# Side-chain replacements in a minibinder against a Norzivirales coat protein

The target was a coat protein from Norzivirales.

Target sequence: MSLTINAKIFTADSFGVNAVGYLGPAHTLTLKDDVRLGRTAPKPTAVFSGVGRTSAKLTRTLTLTAALTTTGDCICDISVSMPVGAASADIDSILNDMGSFLSSASFKTHVKGQQISF

Starting binder sequence: MDDDLLDIEALFNADGGLVLFFKQNGIGVIVNIALPGDKSSDELEELQDKISEEIFDKWEEEQEKRAEES

This is the structural model for those sequences.
Amino acid sequence: MSLTINAKIFTADSFGVNAVGYLGPAHTLTLKDDVRLGRTAPKPTAVFSGVGRTSAKLTRTLTLTAALTTTGDCICDISVSMPVGAASADIDSILNDMGSFLSSASFKTHVKGQQISF
Amino acid sequence: MDDDLLDIEALFNADGGLVLFFKQNGIGVIVNIALPGDKSSDELEELQDKISEEIFDKWEEEQEKRAEES
């Protein structure tokens, strides 16, 4: 079982009841390149159907050029809280807007401005 | 409260980088971006999980209250 992200193939490595881990092509014993997907089922009440949570976490070891160390880890975690019965169109809308914002040149420039090197 | 408008909240922290909280129509999305620094990935993951849990616990409590009022 595999997951393709930005033309990279991540191969399933671990399975849990509420979590799945994938290893990317750059993953080694000392360098991380992984994606973990997770979930938490909703707990309904008498008047509220509850909320579910889902997550995706990408961990990647980067080579650093102007730091005290030669490598460092970067983690991007996306977590979603979604009420039971949320409309499919509303889910698509917020995820598409978030994806567009995160992919935008403006946001990439903002993030790069926090790093001294590329 | 106007839940149909996209609301974006950004928080910067010295330990882990950037936290973005997108809210619309009762759906919350948290993006945690941790850039390389003096913390290990295990430490950053723990910090990110704590931040997301605290934000969503409050957010979900608010949604439960709104549902009870309906």

All structures and outcomes below were computed by structure prediction, and none was confirmed by experiment.

1. K23I/V29S gave a predicted loss relative to the parent sequence (the best design so far, initially the starting binder) and was discarded. Binder Val29, on the third strand, had packed against target Val80, Ile94 and Met98, whereas serine reached only Met98. A small polar side chain probably suited this hydrophobic pocket poorly. Binder Lys23 had only grazed the target, and isoleucine made no lasting contact.

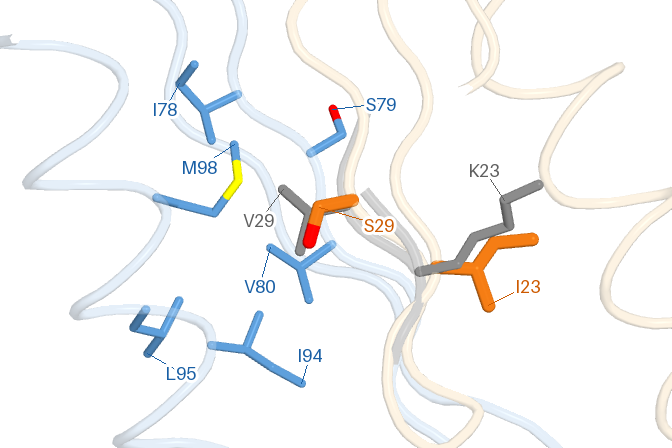
V29S and K23I near target Val80, Ile94 and Met98, with old side chains in gray, new ones in orange and target residues in blue. In every panel, a dashed line is a polar contact in that particular model; some don't hold up in repeat predictions, and the text doesn't count them.

2. N25Q/L44I left predicted affinity about the same, and the parent sequence was retained. In a binder loop, Gln25 rested on target Asp90 as asparagine had, preserving the amide chemistry. On the binder's helix, Ile44 packed against target Ile75, which leucine had only brushed, while binder Glu45 lost its salt bridge to target Lys57.

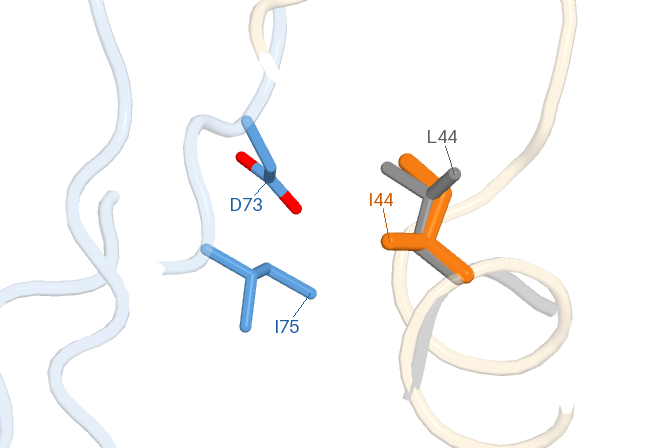
L44I beside target Asp73 and Ile75.

3. L6F/D42E/D57Y made no appreciable difference to the score and was not adopted. Phenylalanine gave up the packing of binder Leu6 on target Ile94 and Asp97, and uncharged tyrosine lost the salt bridge from binder Asp57 to target Arg53. New salt bridges, from binder Glu42 to target Lys32 and binder Glu53 to target Arg53, may have compensated.

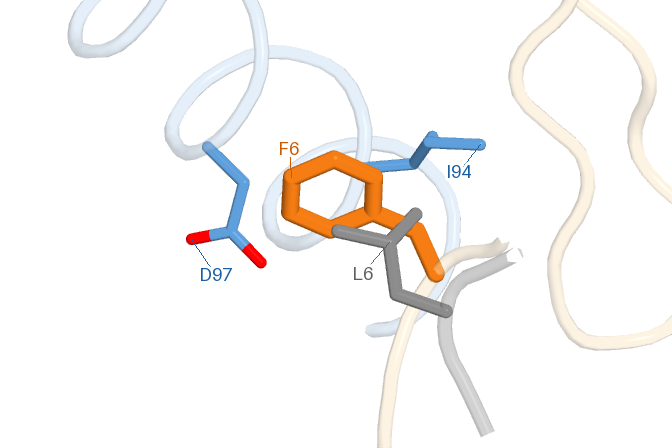
L6F with target Ile94 and Asp97.

4. A10M/S52T was predicted to bind more tightly and became the parent sequence. Ala10, on the binder's first strand, had made no steady contact, but the longer, flexible methionine reached target Phe107 and His110. Binder Phe12 also settled against target His110. Since binder residue 52 barely met the target as either serine or threonine, the added packing on aromatic rings was the likelier cause.

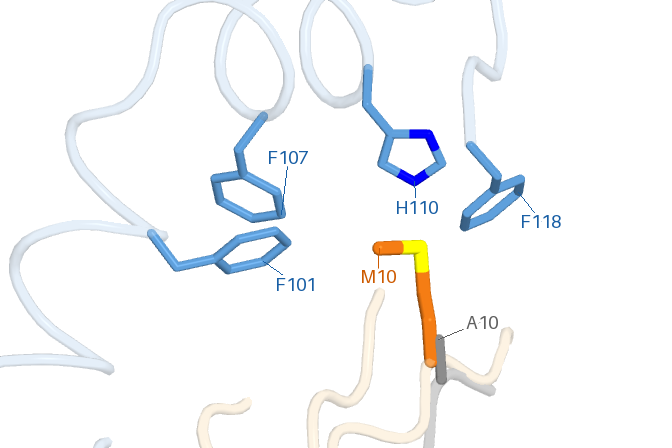
A10M among target Phe101, Phe107, His110 and Phe118.

5. I27Y/E53Q/F56V produced a large predicted loss and was rejected. The mutant could not be placed on the target with confidence, so its contacts were unknown. Binder Ile27 had fitted among target Ala86, Asp90, Ile91 and Ile94, and binder Phe56 had covered target Arg53 and Ser79 to Ser81. Crowding by tyrosine or lost coverage with valine could have been responsible. Binder Glu53 had been only marginally involved.

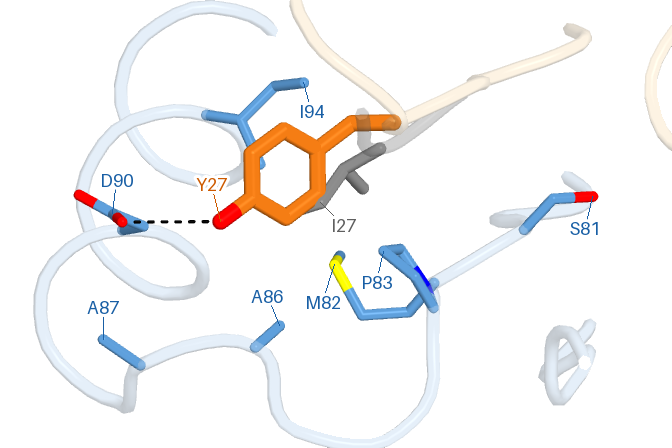
I27Y near target Met82, Ala86, Asp90 and Ile94.

6. With D7H/F12Y/I30V, predicted affinity rose, and all three replacements were carried forward. Binder Phe12 had packed on target His110, and tyrosine, with its added hydroxyl, made a hydrogen bond to that residue, a plausible source of the gain. Binder Val30 kept the backbone hydrogen bond that isoleucine had made to target Ser79. Binder residue 7 made no stable contact in either form.

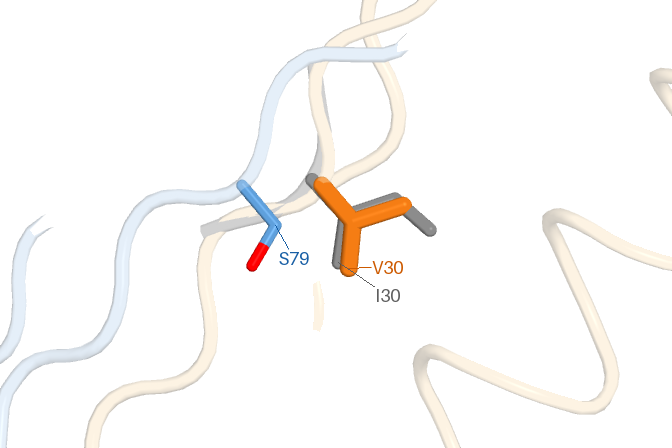
I30V opposite target Ser79.

7. F22L/V30F was far inferior by the score, so the parent sequence stood. Phe22, on the binder's second strand, had spanned target Ile94, Met98 and Phe101. Leucine no longer reached Phe101, and binder Leu20 lost contact with target Phe107. Binder Phe30 preserved the backbone bond to target Ser79, although its bulk may have been awkward there. Either replacement could have contributed.

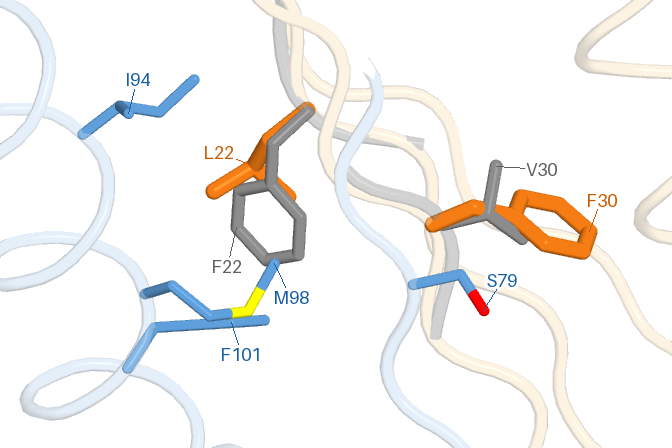
F22L and V30F with target Ser79, Ile94, Met98 and Phe101.

8. W59F/E60D was predicted to diminish binding and was set aside. On the binder's helix, Asp60 kept glutamate's salt bridge to target Arg53 and hydrogen bond to target Ser81, but the shorter side chain no longer packed on that serine. Binder Glu53 also lost its salt bridge to target Arg53. Binder residue 59 only skimmed the target with either ring, so these modest changes gave no firm explanation.

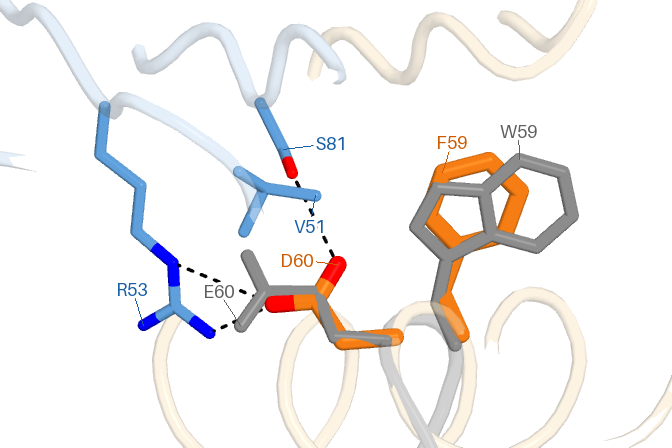
E60D and W59F near target Val51, Arg53 and Ser81.

9. V30I/E64Q scored about level with the parent sequence and was not kept. Binder Ile30 maintained the backbone bond to target Ser79, and binder Gln64 lay on target Phe48 as glutamate had, apparently without needing the charge. Because this mutant reversed I30V at no evident cost, that replacement was unlikely to have driven the gain in mutant 6.

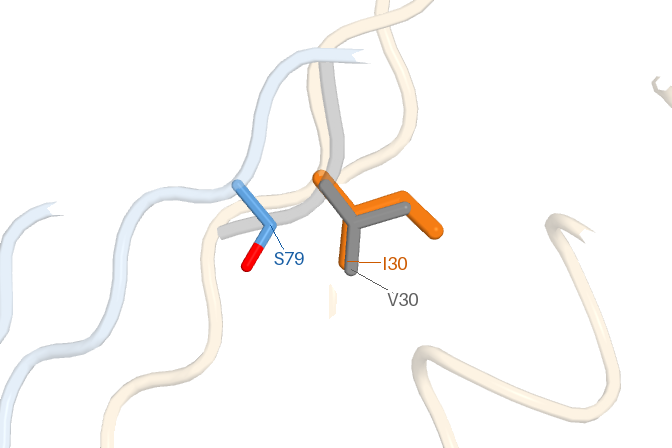
V30I next to target Ser79.

10. Predicted affinity fell with G28S/E64R, and the mutant was dropped. Binder Ser28 retained glycine's backbone bond to target Ser81, and binder Arg64 still packed on target Phe48, while binder Ile33 lost contact with target Cys76. The contacts did not reveal the cause, though adding a side chain at the glycine might have strained the pairing of binder and target strands.

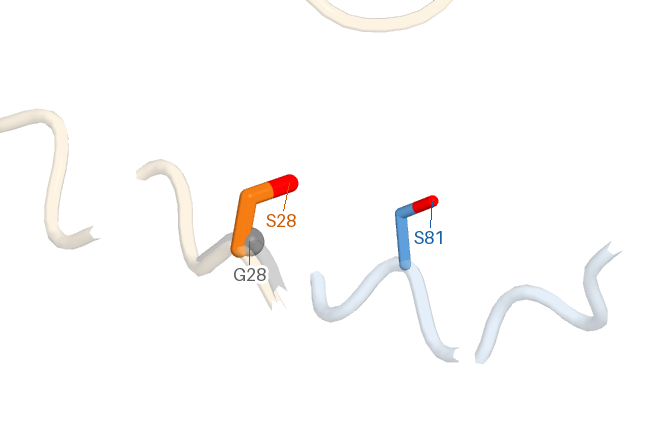
G28S across from target Ser81.

11. F22V/K23I was predicted to bind more weakly and was discarded. Of the three target residues covered by binder Phe22, valine kept only Met98, losing Ile94 and Phe101. Binder residue 23 stayed peripheral. Both smaller replacements of Phe22 thus accompanied losses, suggesting that the ring filled this site best. Valine shed more contacts than leucine yet fared less badly, hinting that V30F had contributed in mutant 7.

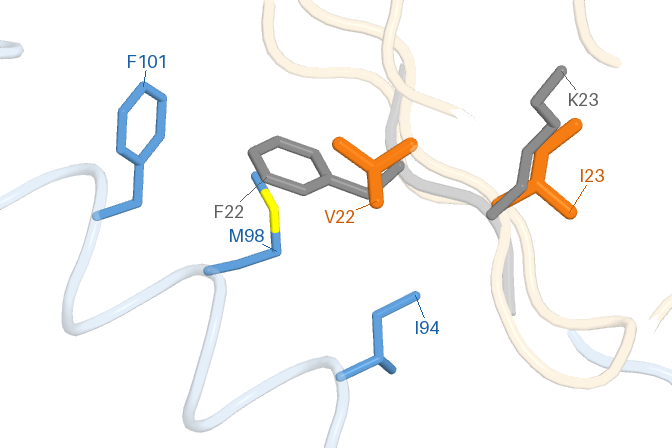
F22V and K23I beside target Ile94, Met98 and Phe101.

12. L6K/A34W was inferior by the score and was not carried forward. Lysine abandoned the packing of binder Leu6 on target Ile94 and Asp97. Binder Trp34 kept alanine's backbone bond to target Ile75 but gained no packing. Mutant 3 had tolerated losing the same Leu6 contacts, so the bulky tryptophan or the new charge may have mattered more.

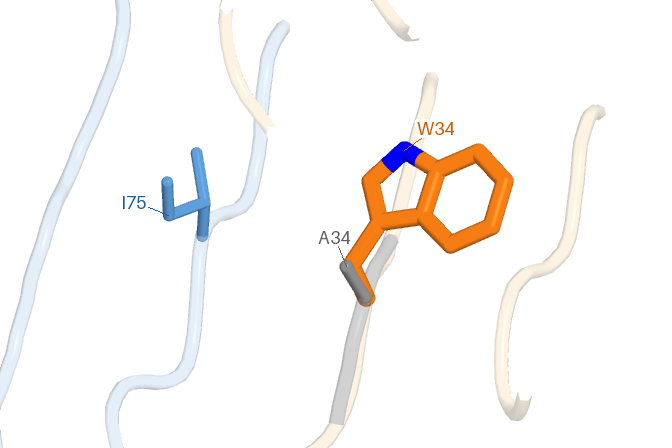
A34W facing target Ile75.

13. For N25R/W59L, predicted affinity was essentially unchanged, and the parent sequence remained. Binder Arg25 replaced asparagine's hydrogen bond to target Asp90 with a salt bridge, while binder Leu59 was as marginal as tryptophan. Elsewhere, binder Gln24 lost contact with target Ile94, and binder Glu60 lost its hydrogen bond to target Ser81. These losses may have offset the charge pairing.

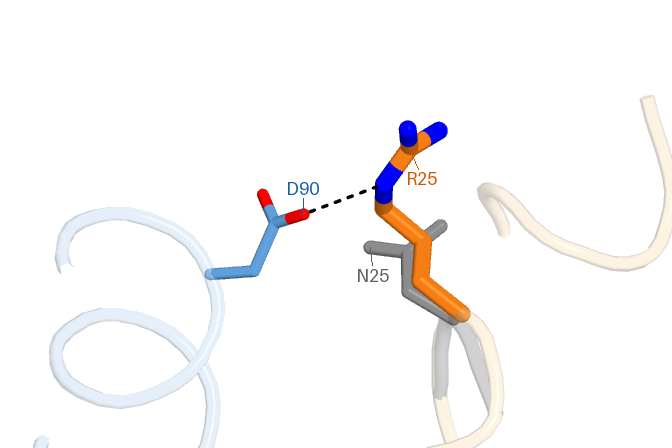
N25R beside target Asp90.

14. I8M/L44V brought a predicted gain and became the new parent sequence. Binder Ile8 had lacked a steady partner, whereas methionine reached target Phe101, extending the first strand's hydrophobic coverage. Binder Val44 packed on target Ile75, which leucine had scarcely touched, and binder Tyr12 gained packing on target Gln114. Isoleucine at position 44 had made the same Ile75 contact without benefit in mutant 2, making Met8 the more plausible contributor.

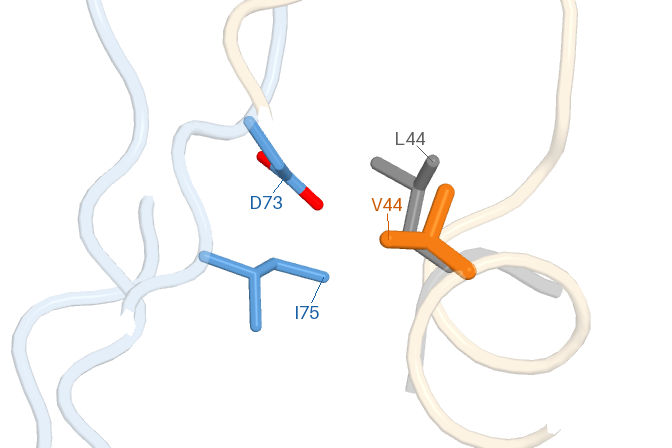
L44V near target Asp73 and Ile75.

15. V30L/V31Y was predicted to diminish binding and was rejected. Binder Val31 had nestled against target Ile78, Met98 and Leu102. Tyrosine reached target Cys76 and Phe107 but lost Met98, and its large, polar-tipped ring may have fitted this hydrophobic site poorly. Binder Leu30 kept the backbone bond to target Ser79, though it lacked the beta branching that favors strands.

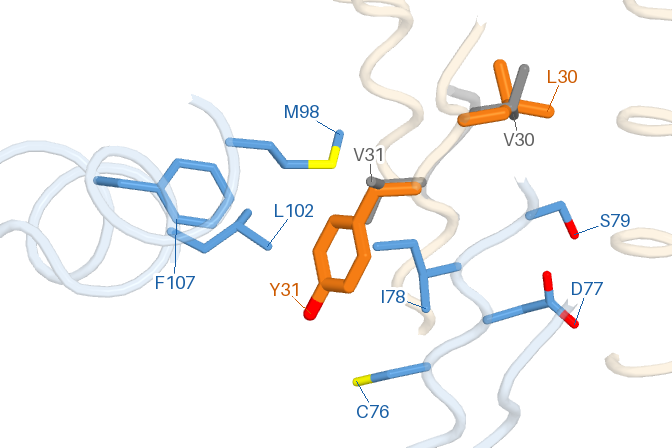
V31Y and V30L with target Cys76, Ile78, Ser79, Met98, Leu102 and Phe107.

16. I27L/G28N lowered predicted affinity, leaving the parent sequence in place. Binder Leu27 kept isoleucine's contacts with target Met82, Asp90, Ile91 and Ile94 but missed Ala86. Binder Asn28 still paired with the backbone of target Ser81, but binder Glu60 stopped packing on that serine. A poorer fit at position 27 and crowding at position 28 were both possible.

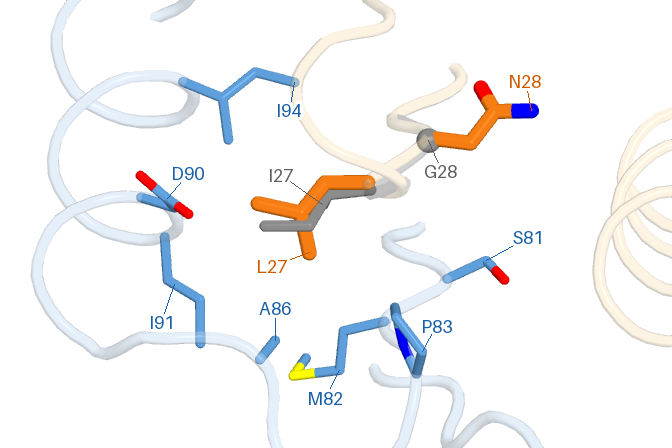
I27L and G28N near target Ser81, Met82, Ala86, Ile91 and Ile94.

17. Y12F/L35E/E45D was predicted to bind more weakly and was not adopted. Without the hydroxyl, binder residue 12 lost its hydrogen bonds to target His110 and Gln114. Charged Glu35 gave up the packing of binder Leu35 on target Val111 and Gln115. Binder Asp45 left target Ile75 but formed salt bridges with target Arg36 and Lys57, which apparently could not make up for the lost contacts.

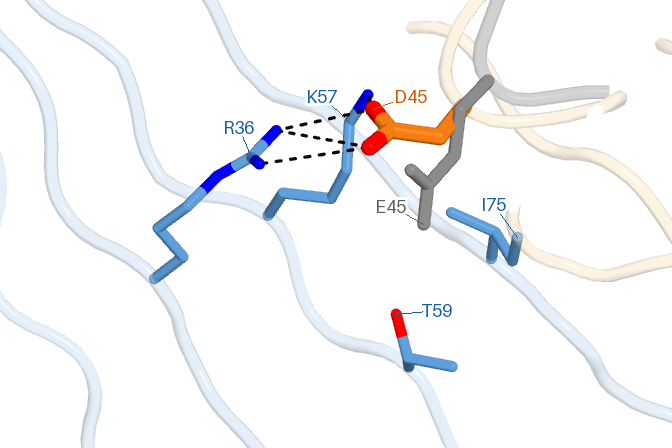
E45D among target Arg36, Lys57, Thr59 and Ile75.

18. A predicted loss followed G28D/D49N, and the mutant was discarded. Binder Asn49 removed a like-charge approach to target Asp77 but also the salt bridge to target Lys57. Binder Asp28 kept the backbone bond to target Ser81, yet binder Glu60 lost both its hydrogen bond and its packing there. Every mutant replacing Gly28 had fared worse, suggesting little room for a side chain, although none changed that residue alone.

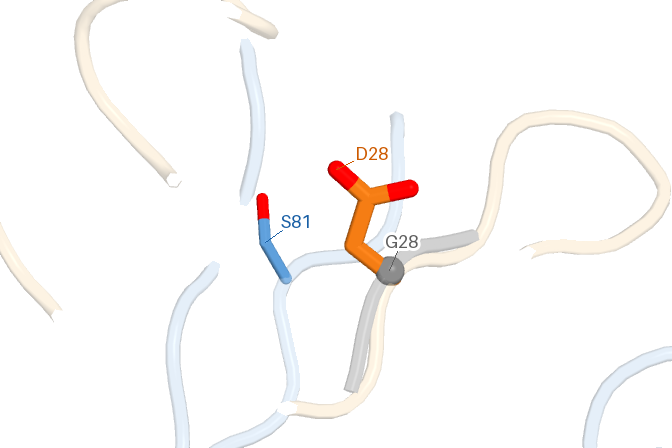
G28D opposite target Ser81.

19. N25K/F56L was comparable to the parent sequence by the score and was not kept. Binder Lys25 formed a salt bridge with target Asp90, as arginine had, again without net benefit. Leucine preserved the contacts of binder Phe56 with target Arg53 and Ser81 but not Ser79 or Val80, so the full ring appeared dispensable in this combination.

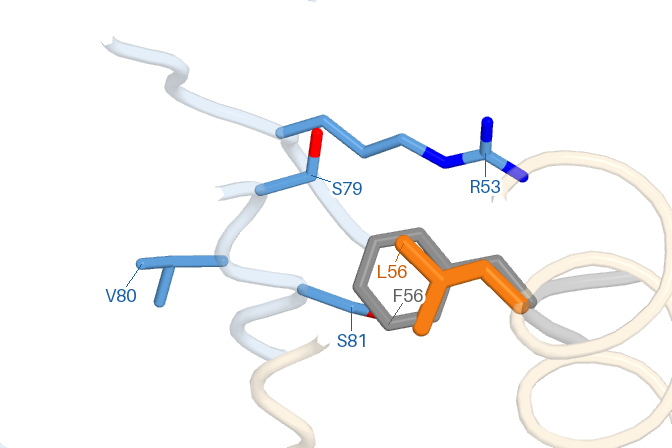
F56L with target Arg53, Ser79, Val80 and Ser81.

The best design was mutant 14, which carried D7H/I8M/A10M/F12Y/I30V/L44V/S52T. Its interface was modelled with confidence, and it showed a large predicted gain over the starting binder.

Final binder sequence: MDDDLLHMEMLYNADGGLVLFFKQNGIGVVVNIALPGDKSSDEVEELQDKITEEIFDKWEEEQEKRAEES

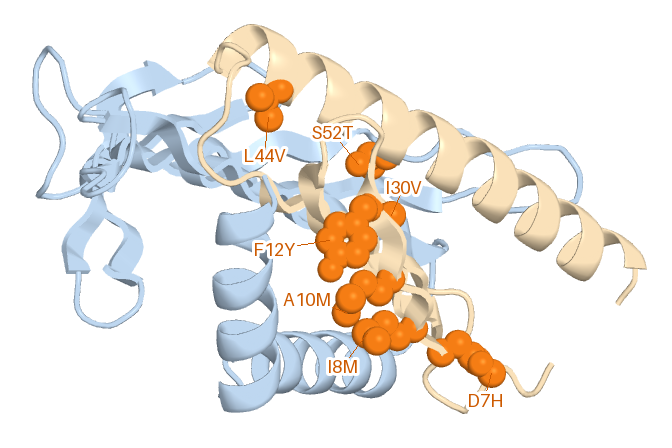
The final complex, with the target in pale blue, the binder in pale orange and side chains that differ from the start as orange spheres.

The predictions favored a binder strand that paired, through residues 28, 30, 32 and 34, with the backbone of target Ser81, Ser79, Asp77 and Ile75. The better designs had glycine at binder position 28, valine or isoleucine at 30 and alanine at 34. Between these, binder Ile27, Val29 and Val31, joined by Phe22, covered the hydrophobic target surface around Ile94, Met98, Phe101 and Leu102, with Leu35 against target Val111.

Every predicted gain added contacts from the binder's first strand: methionines at 8 and 10 against target Phe101 and Phe107, and tyrosine at 12 for hydrogen bonding to target His110 and Gln114. On the binder's helix, the favored designs kept acidic Asp49 and Glu60 opposite target Lys57 and Arg53, whereas binder position 25 accepted amide and basic side chains alike.

As replacements were always made in groups, individual assignments remained inferences. The predictions weighed against shrinking binder Phe22, enlarging residues 27, 28, 30, 31 or 34, and placing polar groups at 29 or 35. They favored closely fitting hydrophobic coverage over additional salt bridges.